# Nanobody variants against an ATP-binding protein from Pseudomonadota

Target: MNIQIADITLHIDESLDAENRARIETAIRAVDGVVSVHAQTDRPHLMIVGYNPEKTSSAAILEAATAQGIHAELIGL

Starting nanobody, numbered sequentially: QVQLVESGGGLVQAGDSLRLSCAASGRDSSIRASGWFRQALGKEREFVAVIFVSSGDTYYTDSVKGRFTISRDNAKNTVYLQMNSLKPEDTAVYYCARLASGGVTIVIDPNSYDYWGQGTQVTVSS

This is the structural model for those sequences.
């Protein structure tokens, strides 16, 4: 197993309240290979996700978010 | 149905500033983001900057961070790229683009963008 961690930033179009933000973060953390999800109060539309690229991908992480009914985009690779 | 027209390019000296404009005409649909890309001679088109419509958040490629600023004027349906401290490596044709589609979207990937301008040349001499 490769322990190298990749980072990706998601931009979420919608303005999420705390409950919906927690729901999205939980869905992303449930993806096997995701090791961290960070959101800052001063950047409410951004989520920074750390993941093991041998277990998952940025596309799978994006899908986990959008499956929750929101619109999102990947920033960076 | 959207036409994008860039302007503001030209020949300048290293250290100079330029401001590019991207005016949109026609009926805008669900635009999610506006971006700038550039293509130097013999190279692939590369991401420069993006601004998101819903949040106003911006993101820049590393080589321009701190020097370039993307902004928008919703009333004029115009996106700007302020380019300060220009360097010879900034020489390229600059294209504006708009992202409207759903699905898997990667803002640094030109293939994610639905509408493109024709480009404006920026040349920075040493």

Every structure and binding outcome described here is computed rather than measured.

## Phe52Asp/Tyr59Phe

What happens when two CDR2 aromatics change? The binder's Phe52 rests against the target's His11, Glu73 and Ile75, and Tyr59 against Ile75.

Predicted affinity decreases sharply from the starting design, and no reliable binding arrangement emerges. Aspartate may be repelled by Glu73, though neither change is tested alone.

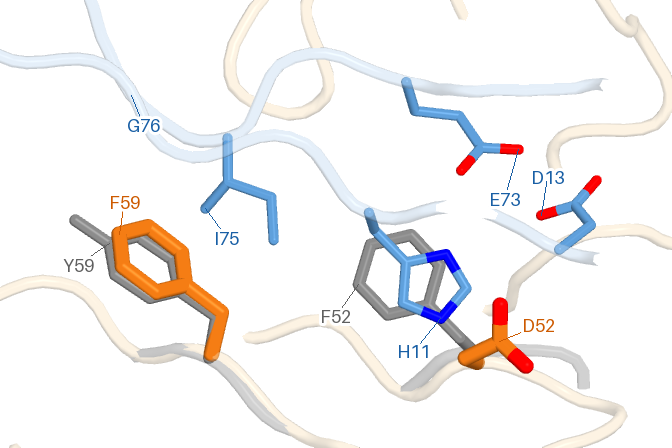
Phe52Asp/Tyr59Phe overlaid on the earlier pose, with old side chains gray, new ones orange and target His11, Glu73 and Ile75 blue. Here and below, any dashes link polar atoms that lie close in one sampled model; the discussion ignores those that don't recur across predictions.

## Tyr59His/Thr105Ile

How does this pair compare with the start? Tyr59 touches the target's Ile75. In CDR3, Thr105 contacts target Glu73 and hydrogen-bonds to the backbones of Ala72 and Leu74.

The calculation favors this variant, making it the best design so far. His59 still meets Ile75, while Ile105 loses only the Ala72 bond. That bond seems dispensable, but the contacts do not explain the gain.

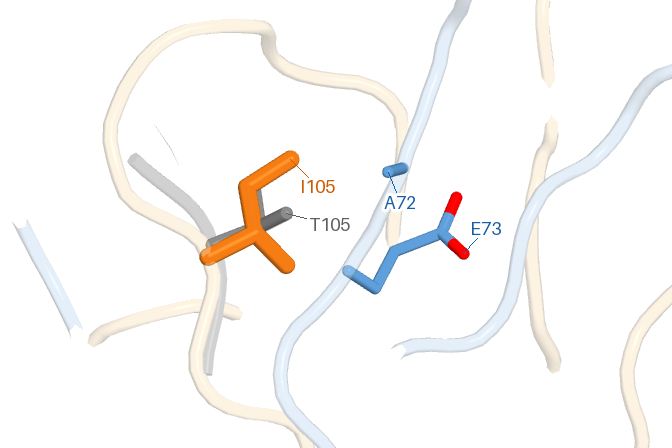
Thr105Ile beside target Ala72 and Glu73.

## Ile105Trp/Ile108Val

What if one CDR3 side chain grows and another shrinks? Ile105 lies against the target's Glu73 and Leu74, and Ile108 against Gly76.

This is predicted to impair binding. Both replacements keep those contacts, but the binder's Arg32 shifts toward target His71, losing its Ala72 backbone bond and its packing against Glu73. Bulky tryptophan may crowd it.

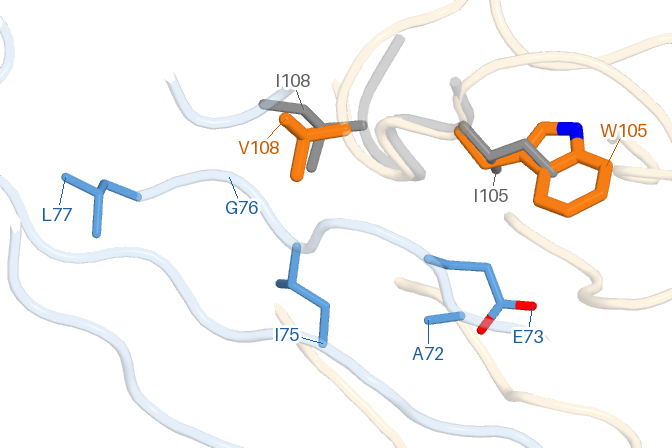
Ile105Trp/Ile108Val near target Glu73 and Gly76.

## Ser54Tyr/Asp57Trp

How do large rings fare in CDR2? Ser54 hydrogen-bonds to the backbone of target Asp13. Asp57 touches target His11 and forms a salt bridge with Arg43.

The changes are predicted to destabilize the complex severely, leaving its geometry uncertain. Tryptophan cannot form the salt bridge, and either ring may be hard to accommodate.

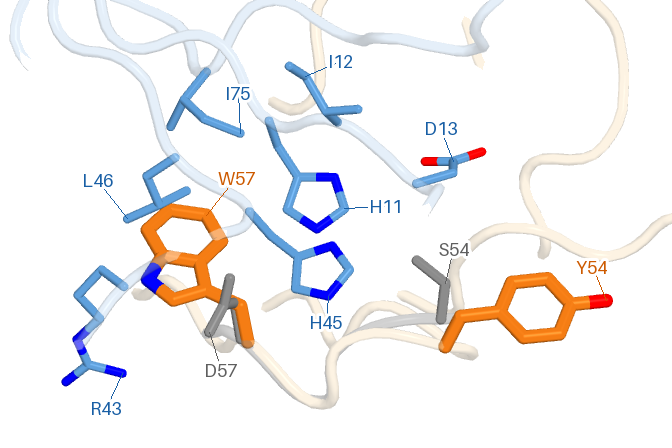
Ser54Tyr/Asp57Trp near target His11, Asp13 and Arg43.

## Ile106Pro/Val107Tyr

What follows from altering neighboring CDR3 residues? Ile106 touches the target's Leu74, while Val107 pairs with Leu74's backbone and contacts Ile75.

The variant is strongly disfavored by the calculation and has no dependable pose. Proline restricts the backbone and could disrupt pairing with the target's strand, while tyrosine may be too large.

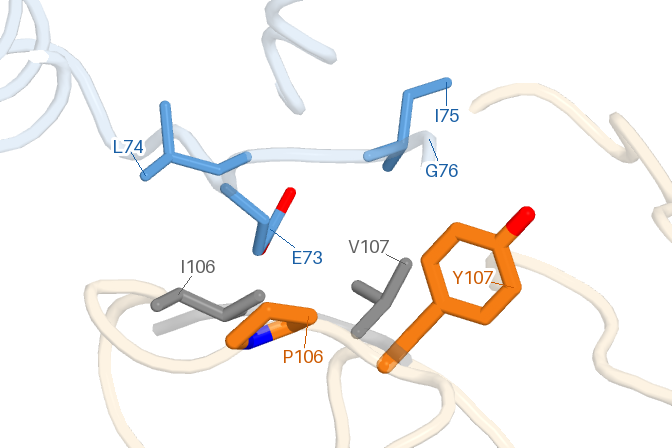
Ile106Pro/Val107Tyr along target Glu73, Leu74 and Ile75.

## Ser101Gly/Ile105Ser

What do smaller residues do in CDR3? Ser101 has no lasting target contact. Ile105 touches target Glu73 and pairs with Leu74's backbone.

Predicted affinity increases, and this becomes the best design so far. Ser105 preserves both interactions, and Gly101 still has no steady partner. Serine may suit the charged Glu73, or glycine may relax the loop.

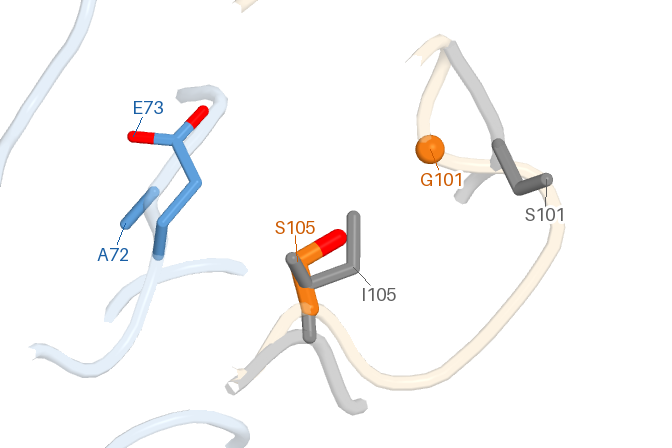
Ser101Gly/Ile105Ser with target Ala72 and Glu73.

## Ser55Asn/Ile108Val

What comes of changing both loops together? Ser55 hydrogen-bonds to the target's His11 and touches His45, while Ile108 contacts Gly76 and Leu77.

Affinity is expected to fall steeply. Asn55 adds hydrogen bonds to target His45 and Asp13's backbone but stops packing against His11, and Val108 only grazes the target. The lost packing may outweigh the new bonds.

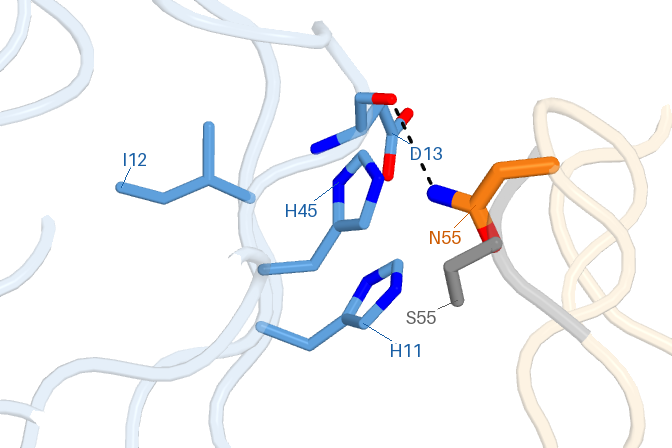
Ser55Asn among target His11, Asp13 and His45.

## Phe52Leu/Ser54Tyr

What if CDR2 loses one ring and gains another? Phe52 spans the target's His11, Glu73 and Ile75, and Ser54 bonds to Asp13's backbone.

Binding is predicted to be greatly impaired, and the nanobody cannot be placed reliably. Leucine may cover too little surface, and tyrosine may fit poorly beside Asp13.

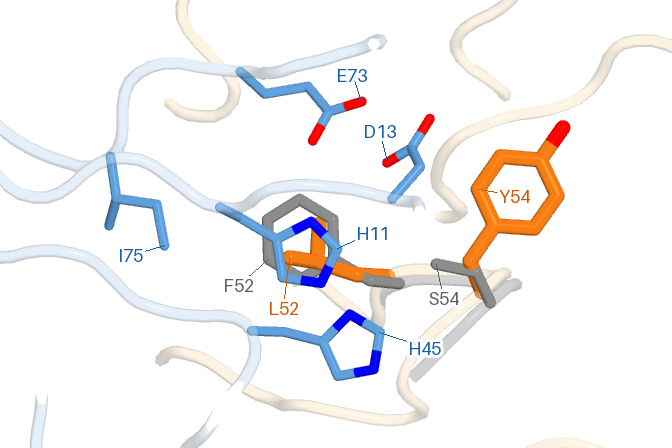
Phe52Leu/Ser54Tyr overlaid on the earlier pose near target His11, Asp13, Glu73 and Ile75.

## Arg32Tyr/Val107Tyr

How does a pair of tyrosines perform? In CDR1, Arg32 forms salt bridges with the target's Asp13 and Glu73 and bonds to Ala72's backbone. Val107 lies along target residues Glu73 to Ile75.

The calculation heavily disfavors them and settles on no clear complex. Removing the positive charge between two acidic residues is a plausible cause, as is crowding at 107.

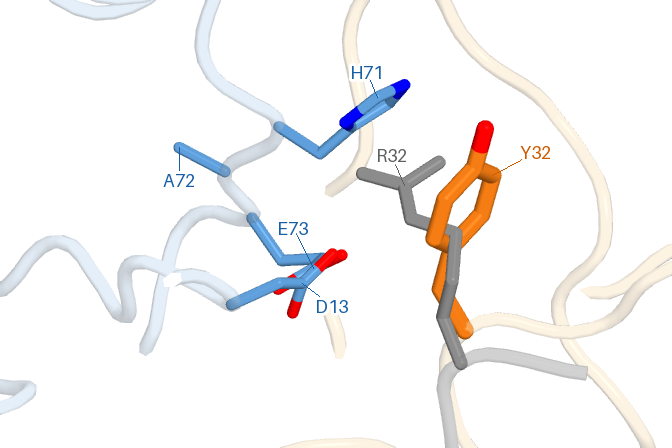
Arg32Tyr near target Asp13 and Glu73.

## Ser55Thr/Ile108Phe

What does extra bulk do at these positions? Ser55 meets the target's His11 and His45, and Ile108 meets Gly76 and Leu77.

It is expected to reduce affinity. Thr55 retains the His11 hydrogen bond and reaches target Asp13, which the binder's Ser54 no longer packs against. Phe108 moves to target Leu74 and Ile75. The rearrangement may fit less well, despite new hydrogen bonds from binder Asp57 and His59.

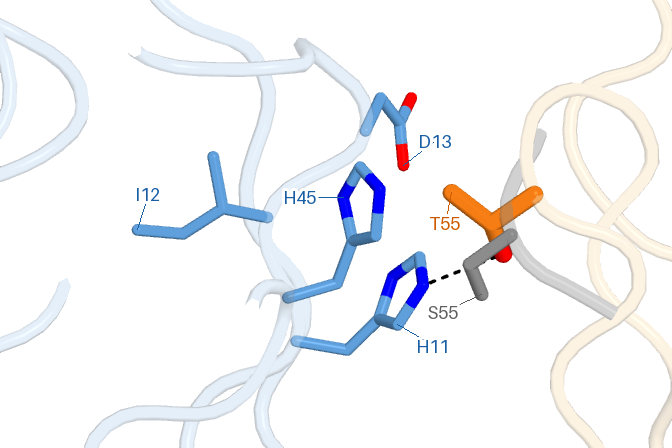
Ser55Thr beside target His11, Asp13 and His45.

## Phe52Leu/Val104Ala

What is the effect of trimming two hydrophobic side chains? Phe52 contacts the target's His11, Glu73 and Ile75, whereas Val104 only brushes Leu62.

Predicted affinity decreases greatly. Leu52 retains only His11, and Ala104 has no persistent contact. Since Val104 touched so little, losing the ring is the likelier cause.

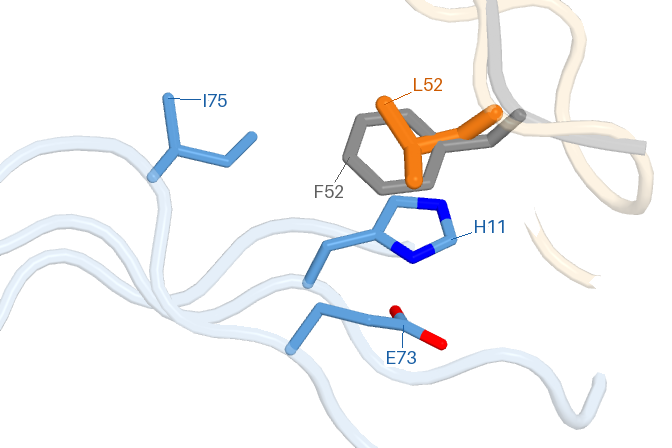
Phe52Leu with target His11, Glu73 and Ile75.

## Asp57Gly/Ile106Phe

What if one side chain disappears and another becomes aromatic? Asp57 rests against the target's His11, and Ile106 against Leu74.

A large destabilization of the complex is predicted. Phe106 still meets Leu74, but Gly57 loses hold of the target. Glycine may also loosen CDR2.

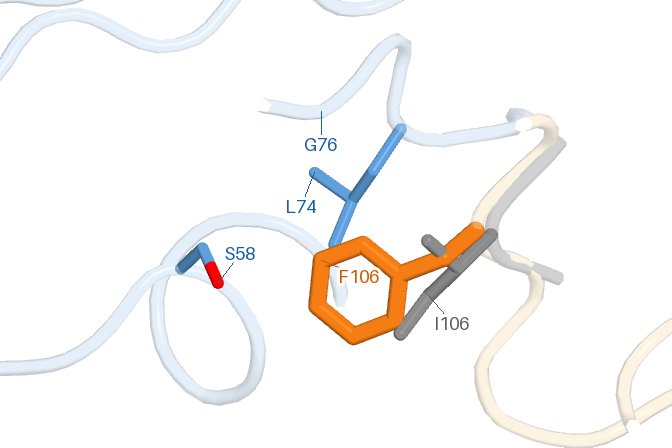
Ile106Phe near target Ser58 and Leu74.

## Phe52Leu/Asp57Gly

How do these CDR2 changes behave together? Phe52 and Asp57 both touch the target's His11, with Phe52 also reaching Glu73 and Ile75.

The pair is predicted to impair binding severely, with no trustworthy pose. Removing both the ring and the aspartate probably leaves too little support around His11.

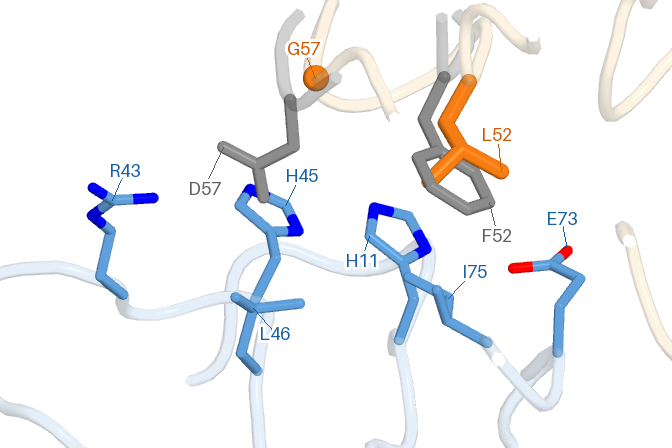
Phe52Leu/Asp57Gly around target His11, Glu73 and Ile75.

## Ser55Asn/Asp57Gly

What about altering two polar neighbors of the target's His11? Ser55 and Asp57 both pack against it, and Ser55 also hydrogen-bonds to it.

This variant is strongly disfavored by the calculation. Asn55 bonds to target His11 and His45, but neither new residue packs against His11, and binder Arg32 loses its salt bridge to target Asp13. Again, added hydrogen bonding seems a poor substitute for fit.

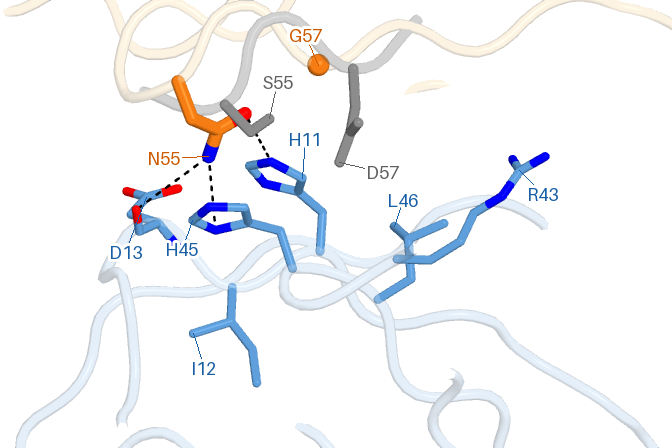
Ser55Asn/Asp57Gly near target His11, Asp13 and His45.

## Arg32Tyr/Val107Gly

How does tyrosine at 32 fare alongside glycine at 107? Arg32 bridges the target's Asp13 and Glu73, and Val107 packs against Glu73 and Ile75.

The changes are expected to reduce affinity substantially. Tyr32 touches target Asp13 and hydrogen-bonds to His71 but forms no salt bridges. Gly107 keeps only its backbone bond to target Leu74. Both losses probably matter.

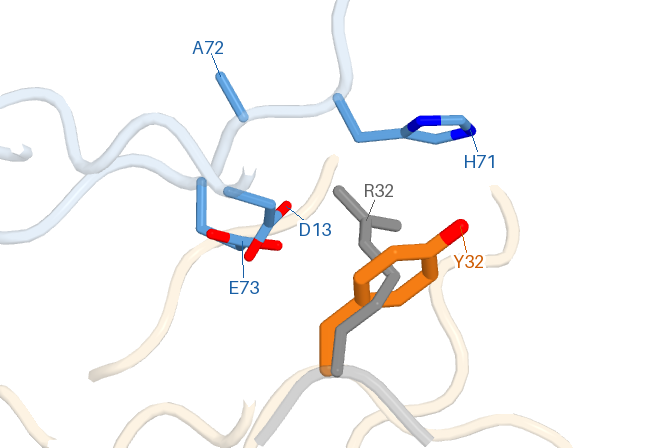
Arg32Tyr near target Asp13, His71 and Glu73.

## Ser54Lys/Ile108Ser

What happens with a new charge in CDR2 and a smaller residue in CDR3? Ser54 bonds to the backbone of target Asp13, and Ile108 contacts Gly76 and Leu77.

The pair is predicted to improve binding and becomes the best design so far. Lys54 lies against Asp13 without the backbone bond, and Ser108 merely skims Leu77. Binder Arg32 gains packing on target Asp13 and His71 but loses its Ala72 bond, Val104 settles against target Leu62, and Ser55 stops packing on His11. Positive charge near Asp13 may help, although no new salt bridge appears.

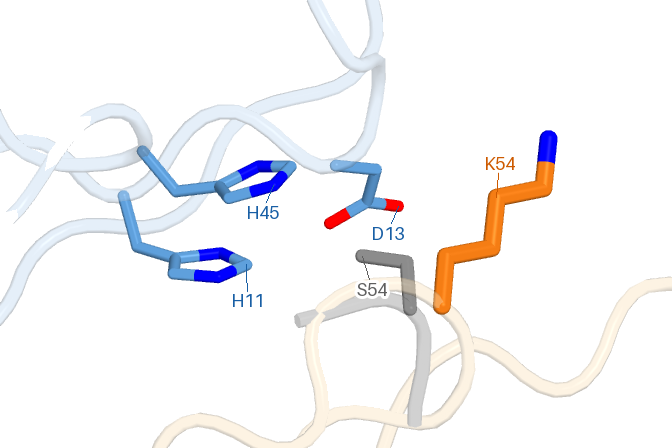
Ser54Lys beside target Asp13.

## Asp57His/His59Leu

How does the far end of CDR2 respond? Asp57 touches the target's His11, and His59 touches Ile75.

Predicted affinity drops sharply. Both contacts survive and His57 adds target Leu46, although binder Ile106 loses target Leu77. The contacts explain little, but removing a negative charge near target Arg43 could contribute.

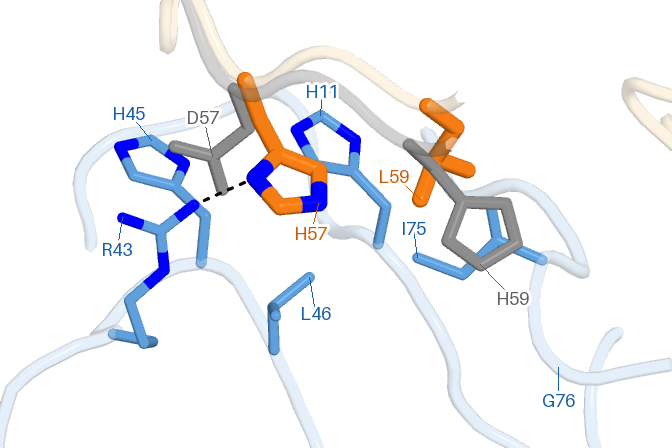
Asp57His/His59Leu near target His11, Arg43, Leu46 and Ile75.

## Arg32Leu/Ile106Arg

What if arginine leaves CDR1 and appears in CDR3? Arg32 forms salt bridges with the target's Asp13 and Glu73, and Ile106 contacts Leu74 and Leu77.

The exchange is predicted to destabilize the complex. Leu32 touches target Asp13 and His71 without salt bridges. Arg106 keeps both leucine contacts and hydrogen-bonds to target Ser58 and Leu77's backbone, apparently without making up for the lost charge pairing.

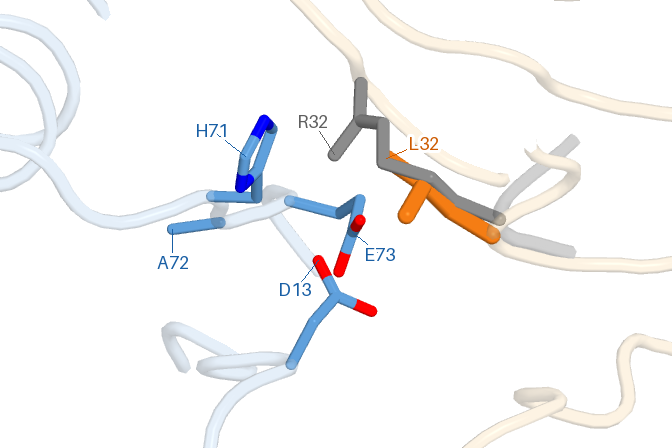
Arg32Leu near target Asp13, His71 and Glu73.

## Ser54Lys/Tyr59His/Ser101Gly/Thr105Ser/Ile108Ser

Which design leads overall? The one carrying these changes is strongly favored over the start by the calculation, and its interface is modelled with confidence.

Final sequence: QVQLVESGGGLVQAGDSLRLSCAASGRDSSIRASGWFRQALGKEREFVAVIFVKSGDTHYTDSVKGRFTISRDNAKNTVYLQMNSLKPEDTAVYYCARLAGGGVSIVSDPNSYDYWGQGTQVTVSS

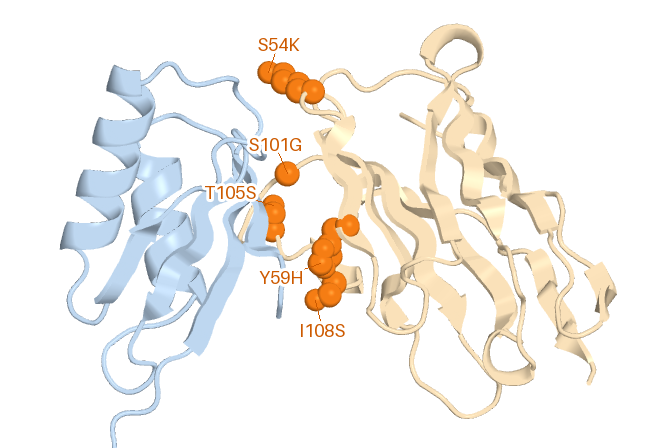
The final complex, with the target pale blue, the binder pale orange and side chains that differ from the start as orange spheres.

What, then, does this target want from a binder? Because the changes came in pairs, individual preferences remain inferences.

The predictions favor a positive Arg32 between the target's Asp13 and Glu73, and an aromatic Phe52 across His11, Glu73 and Ile75. They also favor a small, polar Ser55 and an acidic Asp57 beside target His11, with His59 against Ile75. In CDR3, they favor backbone pairing of residues 105 and 107 with target Leu74, supported by the branched, hydrophobic Val104, Ile106 and Val107. Lysine at 54, glycine at 101 and serine at 105 and 108 all belong to favored combinations.

Every variant replacing binder Arg32, Phe52, Ser55, Asp57, Ile106 or Val107 is disfavored, as are those with large rings at 54, 105 or 108. The predictions favor preserving charge pairing and close fit over adding bulk or extra hydrogen bonds.